Designing a nanobody against an ASCH domain protein

The site on this ASCH domain-containing protein from the Parcubacteria group posed a mixed chemical problem. Acidic side chains lay close to greasy ones, across a strand and a short helix. A binder had to cover the nonpolar surface without leaving the nearby charges and backbone groups short of partners.

Target sequence: MHKMNLQQQPFEQIRDGLKSIETRLNDEKRQSLKVGDEIEFCLNSDKSQRIDVKVLDLIKLASFEELLDTFSASDFGAKDKNDFLIRVRKIYTKEEEEKSGVLGIKIQVIP

Starting nanobody: DVQLQASGGGSVQAGGSLRLSCVASQNIERFRSTGWYRQVPGSQRERVALIDKKFENYAGSVEGRFTISRDNAKNSIYLQMNNLKPEDSAVYYCRAHSRREYWGQGTQVTVSS

The two are predicted to dock like this:
């Protein structure tokens, strides 16, 4: 069981089935994830709220842009590609992205 | 304009192997990602395997059985397919992507039980 935290919007989107791919840097912390693993997502603002998911696919690419060009923006809970890219620039620098690459984590909620 | 030529398909029995090749008309290092998709009639094309710089990814259904590779000197992308199953039967398309995406014409893979 892996544990990860989510902000309110991604938490609600995953809970409601509106977001099927979570994204992170493909850093060393993420190298332990495997297809078939379970993740417990906790809401940052209220750690008593949790969602368990199963990892269906792991997509390693060099950039968030390429990830959004490989899948549709809606898979990430985004209105469009540019909206998502602006948001990830607020969280991750270009330098971090280039160093580690990115990871798409395709998930299915476990009831 | 970029042209992609896919080859290497054919018919094999389950458990067999095939190696697909895709030759690009331009230097493949200029693309952000290159790789393979597949499609059965009546379905959307699905990702099989991609290379993007040092990163590789595989669809869960083929992980451990398929290996993507490239040879920059030959402007070629390969897909080694081992332990083939009937559900791997499809037309396989190579893809090169940067600002635009380019597709090969496809090569048929048929796996009989």
């Amino acid at each position: 069981m892996h544990k990860m935290n989510l902000q309110q919007q991604p938490f609600e989107q995953i809970r409601d089935g509106l977001k099927s791919i979570e994204t992170r840097l493909n850093d060393e912390k993420r190298q332990s994830l495997k297809v078939g693993d379970e993740i417990e997502f906790c809401l940052n603002s209220d750690k008593s709220q949790r969602i368990d998911v199963k990892v269906l696919d792991l997509i390693k690419l060099a950039s968030f842009e390429e990830l959004l060009d490989t899948f549709s923006a809606s898979d990430f809970g985004a209105k469009d590609k540019n909206d998502f890219l602006i948001r990830v620039r607020k969280i991750y620098t270009k330098e971090e992205e280039e160093k580690s690459g990115v990871l798409g984590i395709k998930i299915q909620v476990i009831p | 304009d970029v042209q992609l030529q896919a080859s290497g398909g054919g018919s094999v029995q389950a458990g067999g192997s095939l190696r697909l090749s895709c030759v690009a008309s331009q230097n493949i290092e200029r693309f952000r990602s290159t790789g393979w998709y597949r499609q059965v009639p009546g379905s959307q094309r699905e990702r099989v395997a991609l290379i993007d710089k040092k990163f590789e990814n595989y669809a869960g259904s083929v992980e451990g059985r398929f290996t993507i590779s490239r040879d920059n000197a030959k402007n070629s992308i390969y897909l080694q397919m081992n332990n083939l199953k009937p559900e791997d039967s499809a037309v396989y398309y190579c893809r090169a992507h940067s600002r635009r995406e380019y597709w090969g014409q496809g090569t048929q893979v048929t796996v009989s039980s």

Every structure and every effect on binding described here was computed, not measured. Numbering runs sequentially along each chain and follows no antibody scheme. Each variant was built on, and compared with, the best design so far, called the template.

The first variant, p.Phe55Pro in CDR2, ranked far worse. The phenyl ring had rested against the target's Lys60, Leu61, Ala62, Ser100 and Gly101, and with proline no reliable complex emerged. Proline restricts the backbone and lacks an amide hydrogen, so it may have distorted the loop.

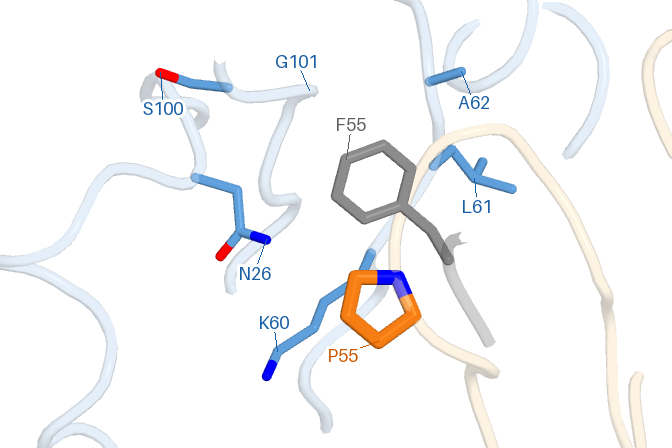
The p.Phe55Pro variant laid onto the earlier pose near target Lys60, Leu61 and Ala62, with the old side chain gray, the new one orange and target residues blue. The close-ups each come from a single predicted structure, whose polar contacts are dashed; the text follows the consensus of the predictions, so the two can differ.

Combining p.Ser33Thr in CDR1, p.Asp52Thr in CDR2 and p.His97Gly in CDR3 made predicted affinity much lower. Ser33 and His97 had hydrogen-bonded to the target's Glu66, and Asp52 to its Ala62 backbone. The model could not place this variant convincingly, and no single replacement could be blamed.

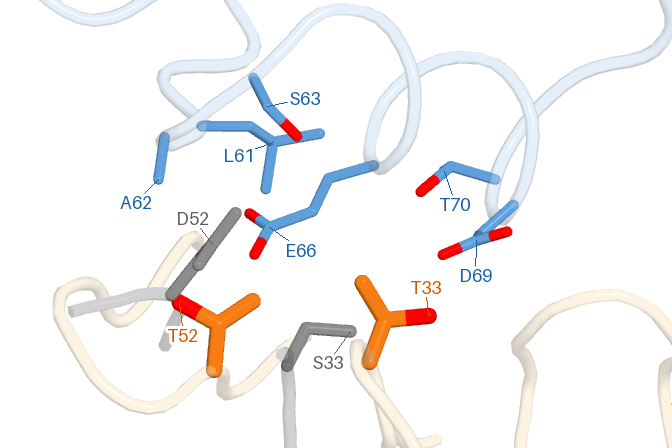
The p.Asp52Thr and p.Ser33Thr replacements beside target Ala62, Glu66, Asp69 and Thr70.

With p.Glu56Ala in CDR2 and p.His97Phe, the nanobody was more likely to bind, by the model. Glu56 had only grazed the target's Lys60, and alanine made no lasting contact. Phe97 gave up histidine's hydrogen bond to target Glu66 but still lay against Asp69, while binder Leu50 gained packing on target Thr70. Closer nonpolar contact may have offset the lost polar bonds, though the replacements were not tested apart. This became the template.

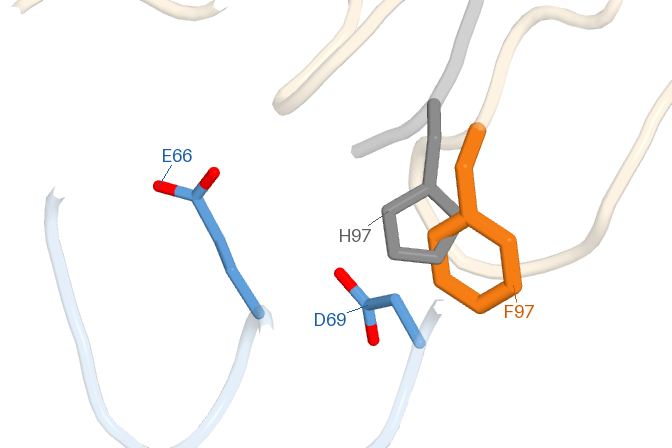
The p.His97Phe replacement near target Glu66 and Asp69.

The pair p.Arg32Phe in CDR1 and p.Lys54Gln in CDR2 ranked far worse. Arg32 had formed a salt bridge with the target's Asp69, and Lys54 had hydrogen-bonded to the backbone of its Glu98 and Lys99. No dependable pose remained. Removing positive charge opposite an acidic surface was a plausible cause.

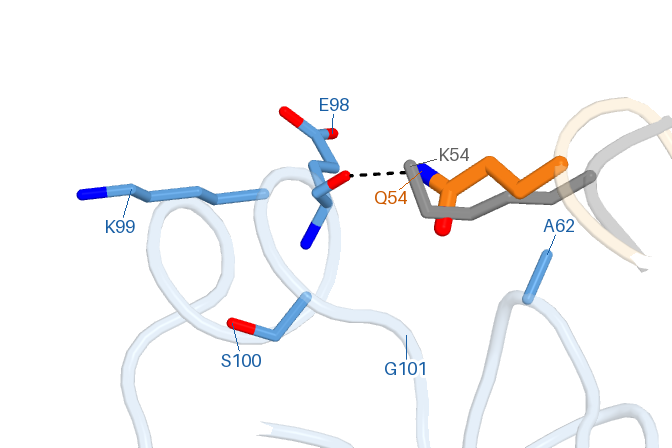
The p.Lys54Gln replacement near target Ala62, Glu98 and Lys99.

Predicted affinity fell steeply with p.Lys53Glu in CDR2 and p.Phe97Leu. Lys53 had packed against the target's Ala62, which glutamate hardly reached, while leucine still touched target Asp69. These small contact changes did not explain the drop, although added negative charge or the missing ring could have contributed.

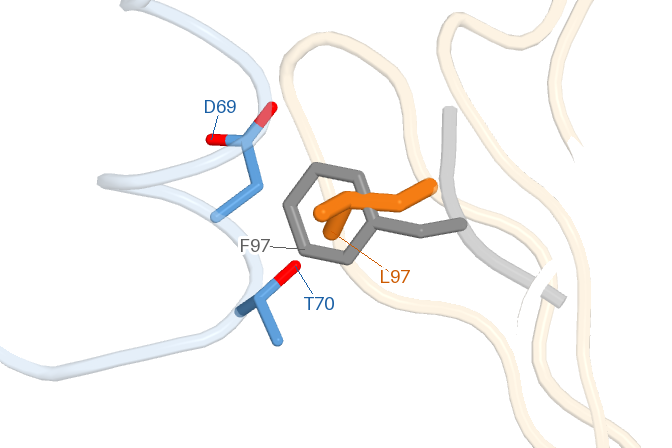
The p.Phe97Leu replacement beside target Asp69 and Thr70.

A variant carrying p.Arg32Lys, p.Asp52Thr and the CDR2 replacement p.Asn57Ser ranked better. Lysine kept the salt bridge to the target's Asp69, despite lying near its positive Lys81, and serine kept the hydrogen bond to its Lys60 backbone. Asp52 had sat close to the like charge of target Glu66, whereas neutral Thr52 hydrogen-bonded to it. That relief probably helped, but it was not isolated, and the whole pose shifted, bringing binder Ser33 onto target Thr70. All three replacements were carried forward.

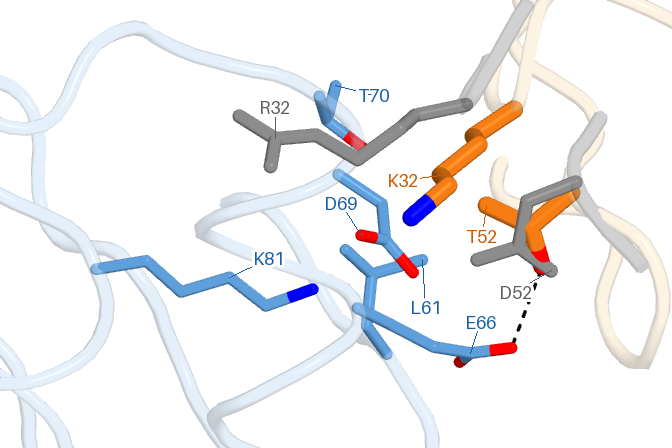
The p.Asp52Thr and p.Arg32Lys replacements near target Glu66, Asp69 and Lys81, with the old binder laid onto the new pose.

Together, p.Ser33Phe, p.Phe55Arg and p.Phe97Ile left the nanobody far less likely to bind, by the model. In the template, Ser33 hydrogen-bonded to the target's Thr70, Phe55 covered its Lys60 and Leu61, and Phe97 spanned its Asp69 through Ser72. With all these sites altered, the model found no credible arrangement.

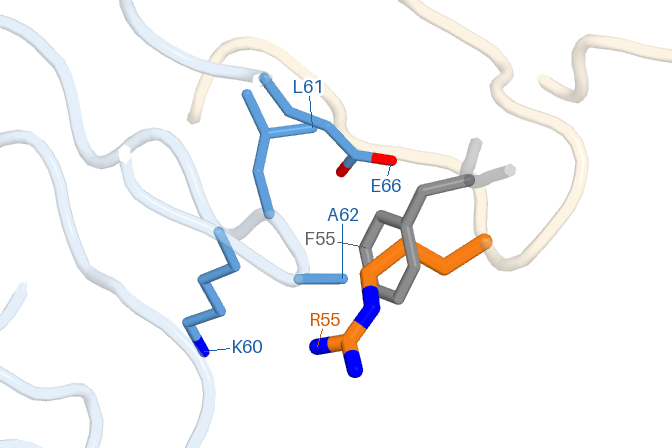
The p.Phe55Arg replacement near target Lys60, Leu61 and Glu66.

On its own, p.Thr52Ser ranked far worse. Threonine had both hydrogen-bonded to and packed against the target's Glu66, and serine yielded no trustworthy pose. Since both carry a hydroxyl, the result suggested that threonine's methyl group filled space or held that hydroxyl in position.

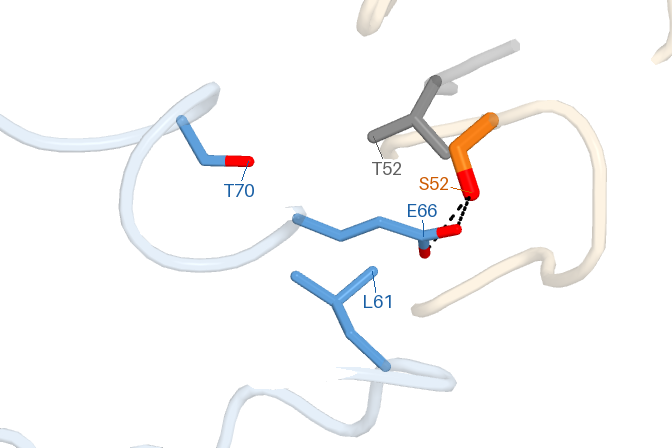
The p.Thr52Ser replacement among target Leu61, Glu66 and Thr70.

The single replacement p.Phe55Thr gave higher predicted affinity. Phenylalanine had packed on the target's Lys60 and Leu61. Threonine retained the Leu61 contact and added a hydrogen bond to target Glu66. A small side chain with both a methyl and a hydroxyl apparently suited this boundary between greasy and acidic surface, and the variant became the template.

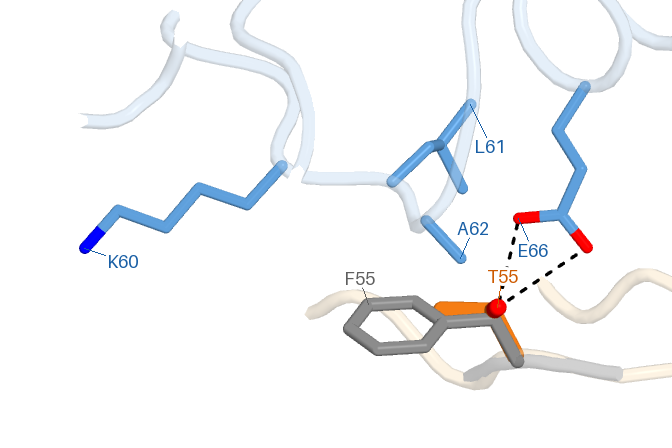
The p.Phe55Thr replacement beside target Lys60, Leu61 and Glu66.

Tried alone, p.Ser33Thr ranked about the same. Threonine preserved serine's hydrogen bond and packing with the target's Thr70 and also bonded to its Asp69 backbone. The extra contact brought no clear benefit, so Ser33 stayed.

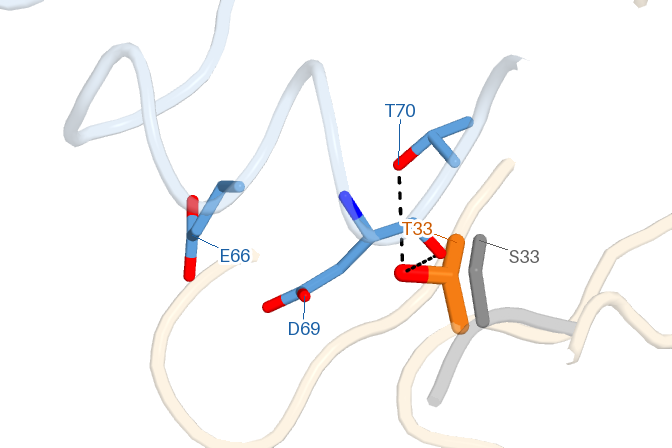
The p.Ser33Thr replacement near target Asp69 and Thr70.

Predicted affinity was much lower with p.Thr55His and p.Phe97Ser. Histidine still touched the target's Leu61 but traded the Glu66 hydrogen bond for one to the Lys60 backbone. Ser97 bonded to the target's Asp69 backbone, without the ring's broad packing. The new bonds seemed poor compensation for what was lost.

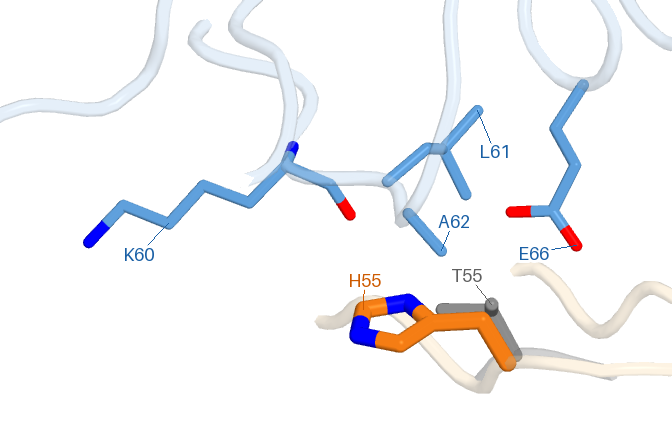
The p.Thr55His replacement near target Lys60, Leu61 and Glu66.

Next came p.Lys32Tyr, p.Thr52Tyr and the CDR3 replacement p.Arg95Gln, which ranked far worse. The original side chains had supplied the salt bridge to target Asp69 and hydrogen bonds to its Glu66 and Thr70 backbone. The complex could not be modelled with confidence, perhaps because of the added bulk and lost positive charge.

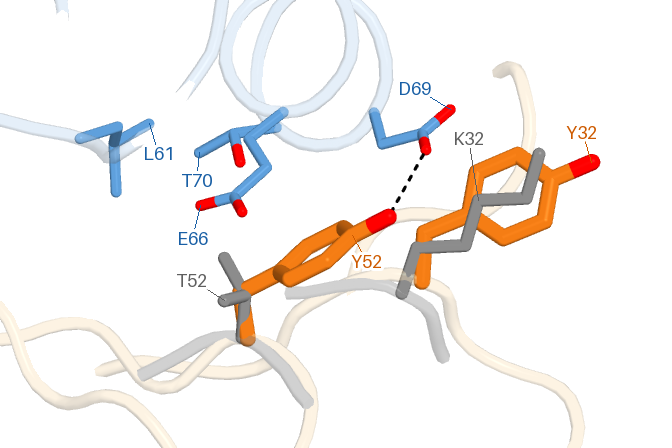
The p.Thr52Tyr and p.Lys32Tyr replacements near target Glu66, Asp69 and Thr70.

By the model, p.Phe97Asp made binding less likely. Where the ring had lain across the target's Asp69, Thr70, Phe71 and Ser72, aspartate merely brushed Asp69 and Thr70. It probably suffered both from covering less surface and from bringing a carboxylate toward an acidic residue.

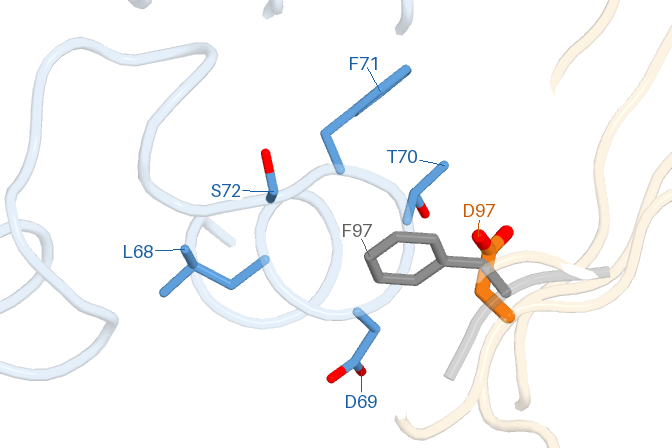
The p.Phe97Asp replacement beside target Asp69, Thr70, Phe71 and Ser72.

Pairing p.Thr52Tyr with p.Thr55Trp sharply lowered predicted affinity. Tyr52 packed on the target's Glu66 and Asp69 and hydrogen-bonded to the latter, while Trp55 scarcely met its Lys60 and Leu61. Neither kept its threonine's hydrogen bond to Glu66, a likely reason for the decline.

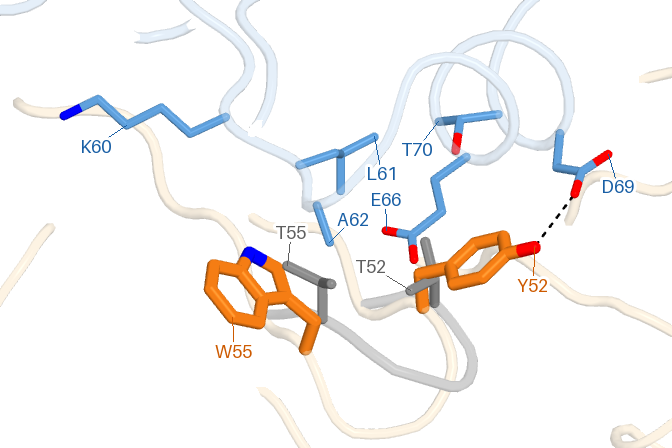
The p.Thr52Tyr and p.Thr55Trp replacements near target Leu61, Glu66 and Asp69.

The variant with p.Ser33Arg and, in CDR2, p.Leu50Phe ranked far worse. Arg33 bonded to the target's Thr70 backbone and extended the packing to Phe71. Phe50 pressed against target Ile59, Thr70 and Phe71, where leucine had made only faint contact. These gains did not explain the outcome, though the bulk may have displaced neighbors: binder Lys32 and Arg47 lost packing on target Asp69 and Ile59, respectively.

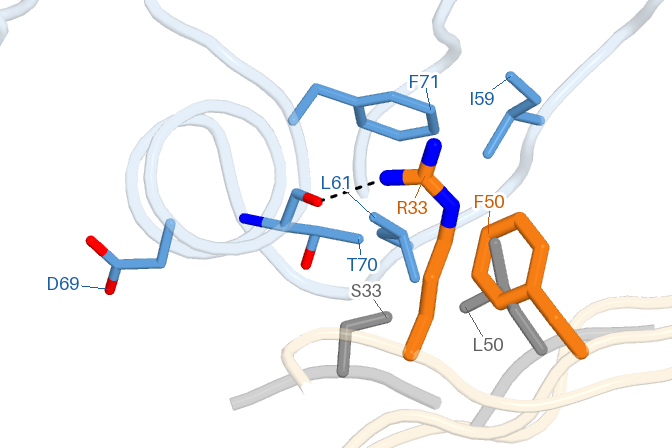
The p.Leu50Phe and p.Ser33Arg replacements near target Ile59, Thr70 and Phe71.

With p.Ser57Gly, predicted affinity was lower. Serine's hydrogen bond to the target's Lys60 backbone disappeared, and glycine made no stable contact in its place. The lost bond, perhaps along with a more flexible backbone, likely loosened this edge of the interface.

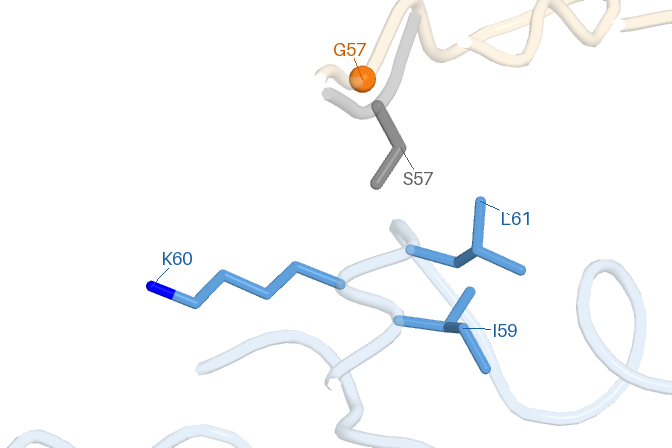
The p.Ser57Gly replacement beside target Ile59, Lys60 and Leu61.

Introducing p.Ser33Arg with p.Ser57Thr made the nanobody much less likely to bind, by the model. The serines had bonded to the target's Thr70 and its Lys60 backbone, and the variant had no convincing pose. Arg33 had now appeared in two poor variants, but never alone, so its role stayed uncertain.

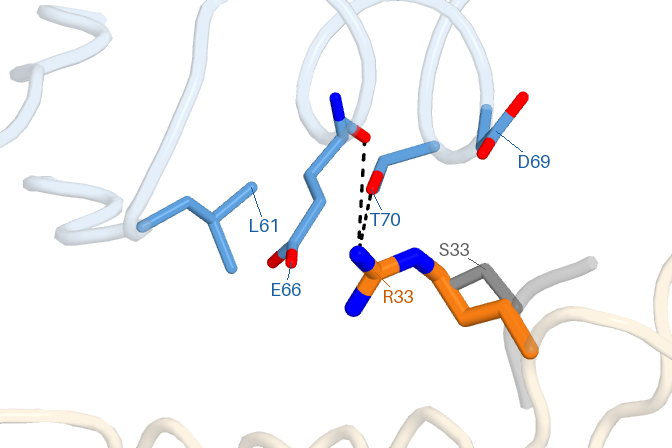
The p.Ser33Arg replacement near target Glu66, Asp69 and Thr70.

The combination of p.Thr52Ile and p.Phe97Tyr ranked worse. Isoleucine packed more widely, against the target's Leu61, Glu66, Asp69 and Thr70, but could not hydrogen-bond to Glu66. Tyrosine kept most of the ring's packing and bonded to the target's Phe71 and Ser72 backbone. Covering a carboxylate with a nonpolar group may have outweighed these gains, though the effects could not be separated.

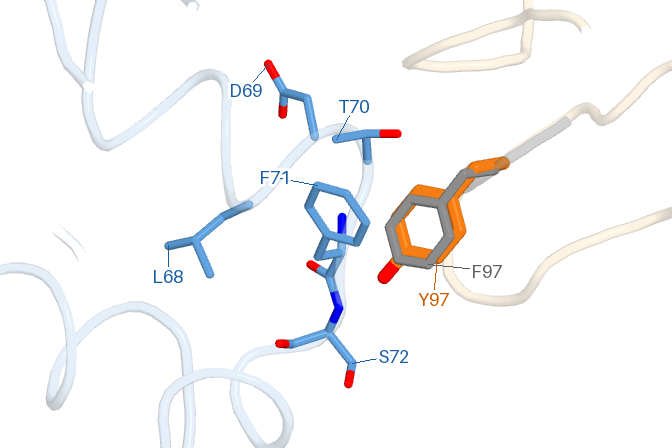
The p.Phe97Tyr replacement beside target Asp69, Thr70, Phe71 and Ser72.

The best design overall carried p.Arg32Lys, p.Asp52Thr, p.Phe55Thr, p.Glu56Ala, p.Asn57Ser and p.His97Phe. It ranked far better than the starting nanobody, and its interface was predicted with confidence.

Final sequence: DVQLQASGGGSVQAGGSLRLSCVASQNIERFKSTGWYRQVPGSQRERVALITKKTASYAGSVEGRFTISRDNAKNSIYLQMNNLKPEDSAVYYCRAFSRREYWGQGTQVTVSS

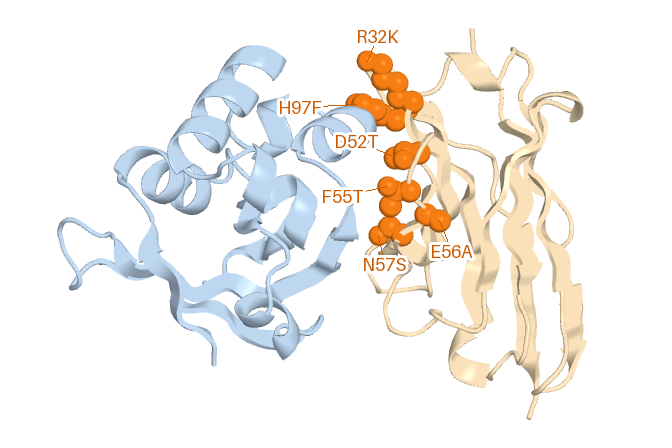
The whole final complex, with the target pale blue, the binder pale orange and side chains that differ from the start as orange spheres.

The predictions favored small hydroxyl-bearing side chains at the center of this interface. Threonines at binder positions 52 and 55 hydrogen-bonded to the target's Glu66 while providing some packing, and serine was no substitute at 52. Serine at 57 met the target's Lys60 backbone, and either serine or threonine at 33 met its Thr70.

Around that center, the model favored a phenyl ring at binder position 97, spread over target Asp69 through Ser72, and a positive side chain at 32 to pair with Asp69. Framework Arg47, never varied, formed a salt bridge with target Asp57, and binder Arg95 bonded to the target's Thr70 backbone. The predictions argued against proline at 55, glycine at 57 and aspartate at 97. They also discouraged bulky replacements at 33, 50, 52 and 55, although that evidence came from combined changes.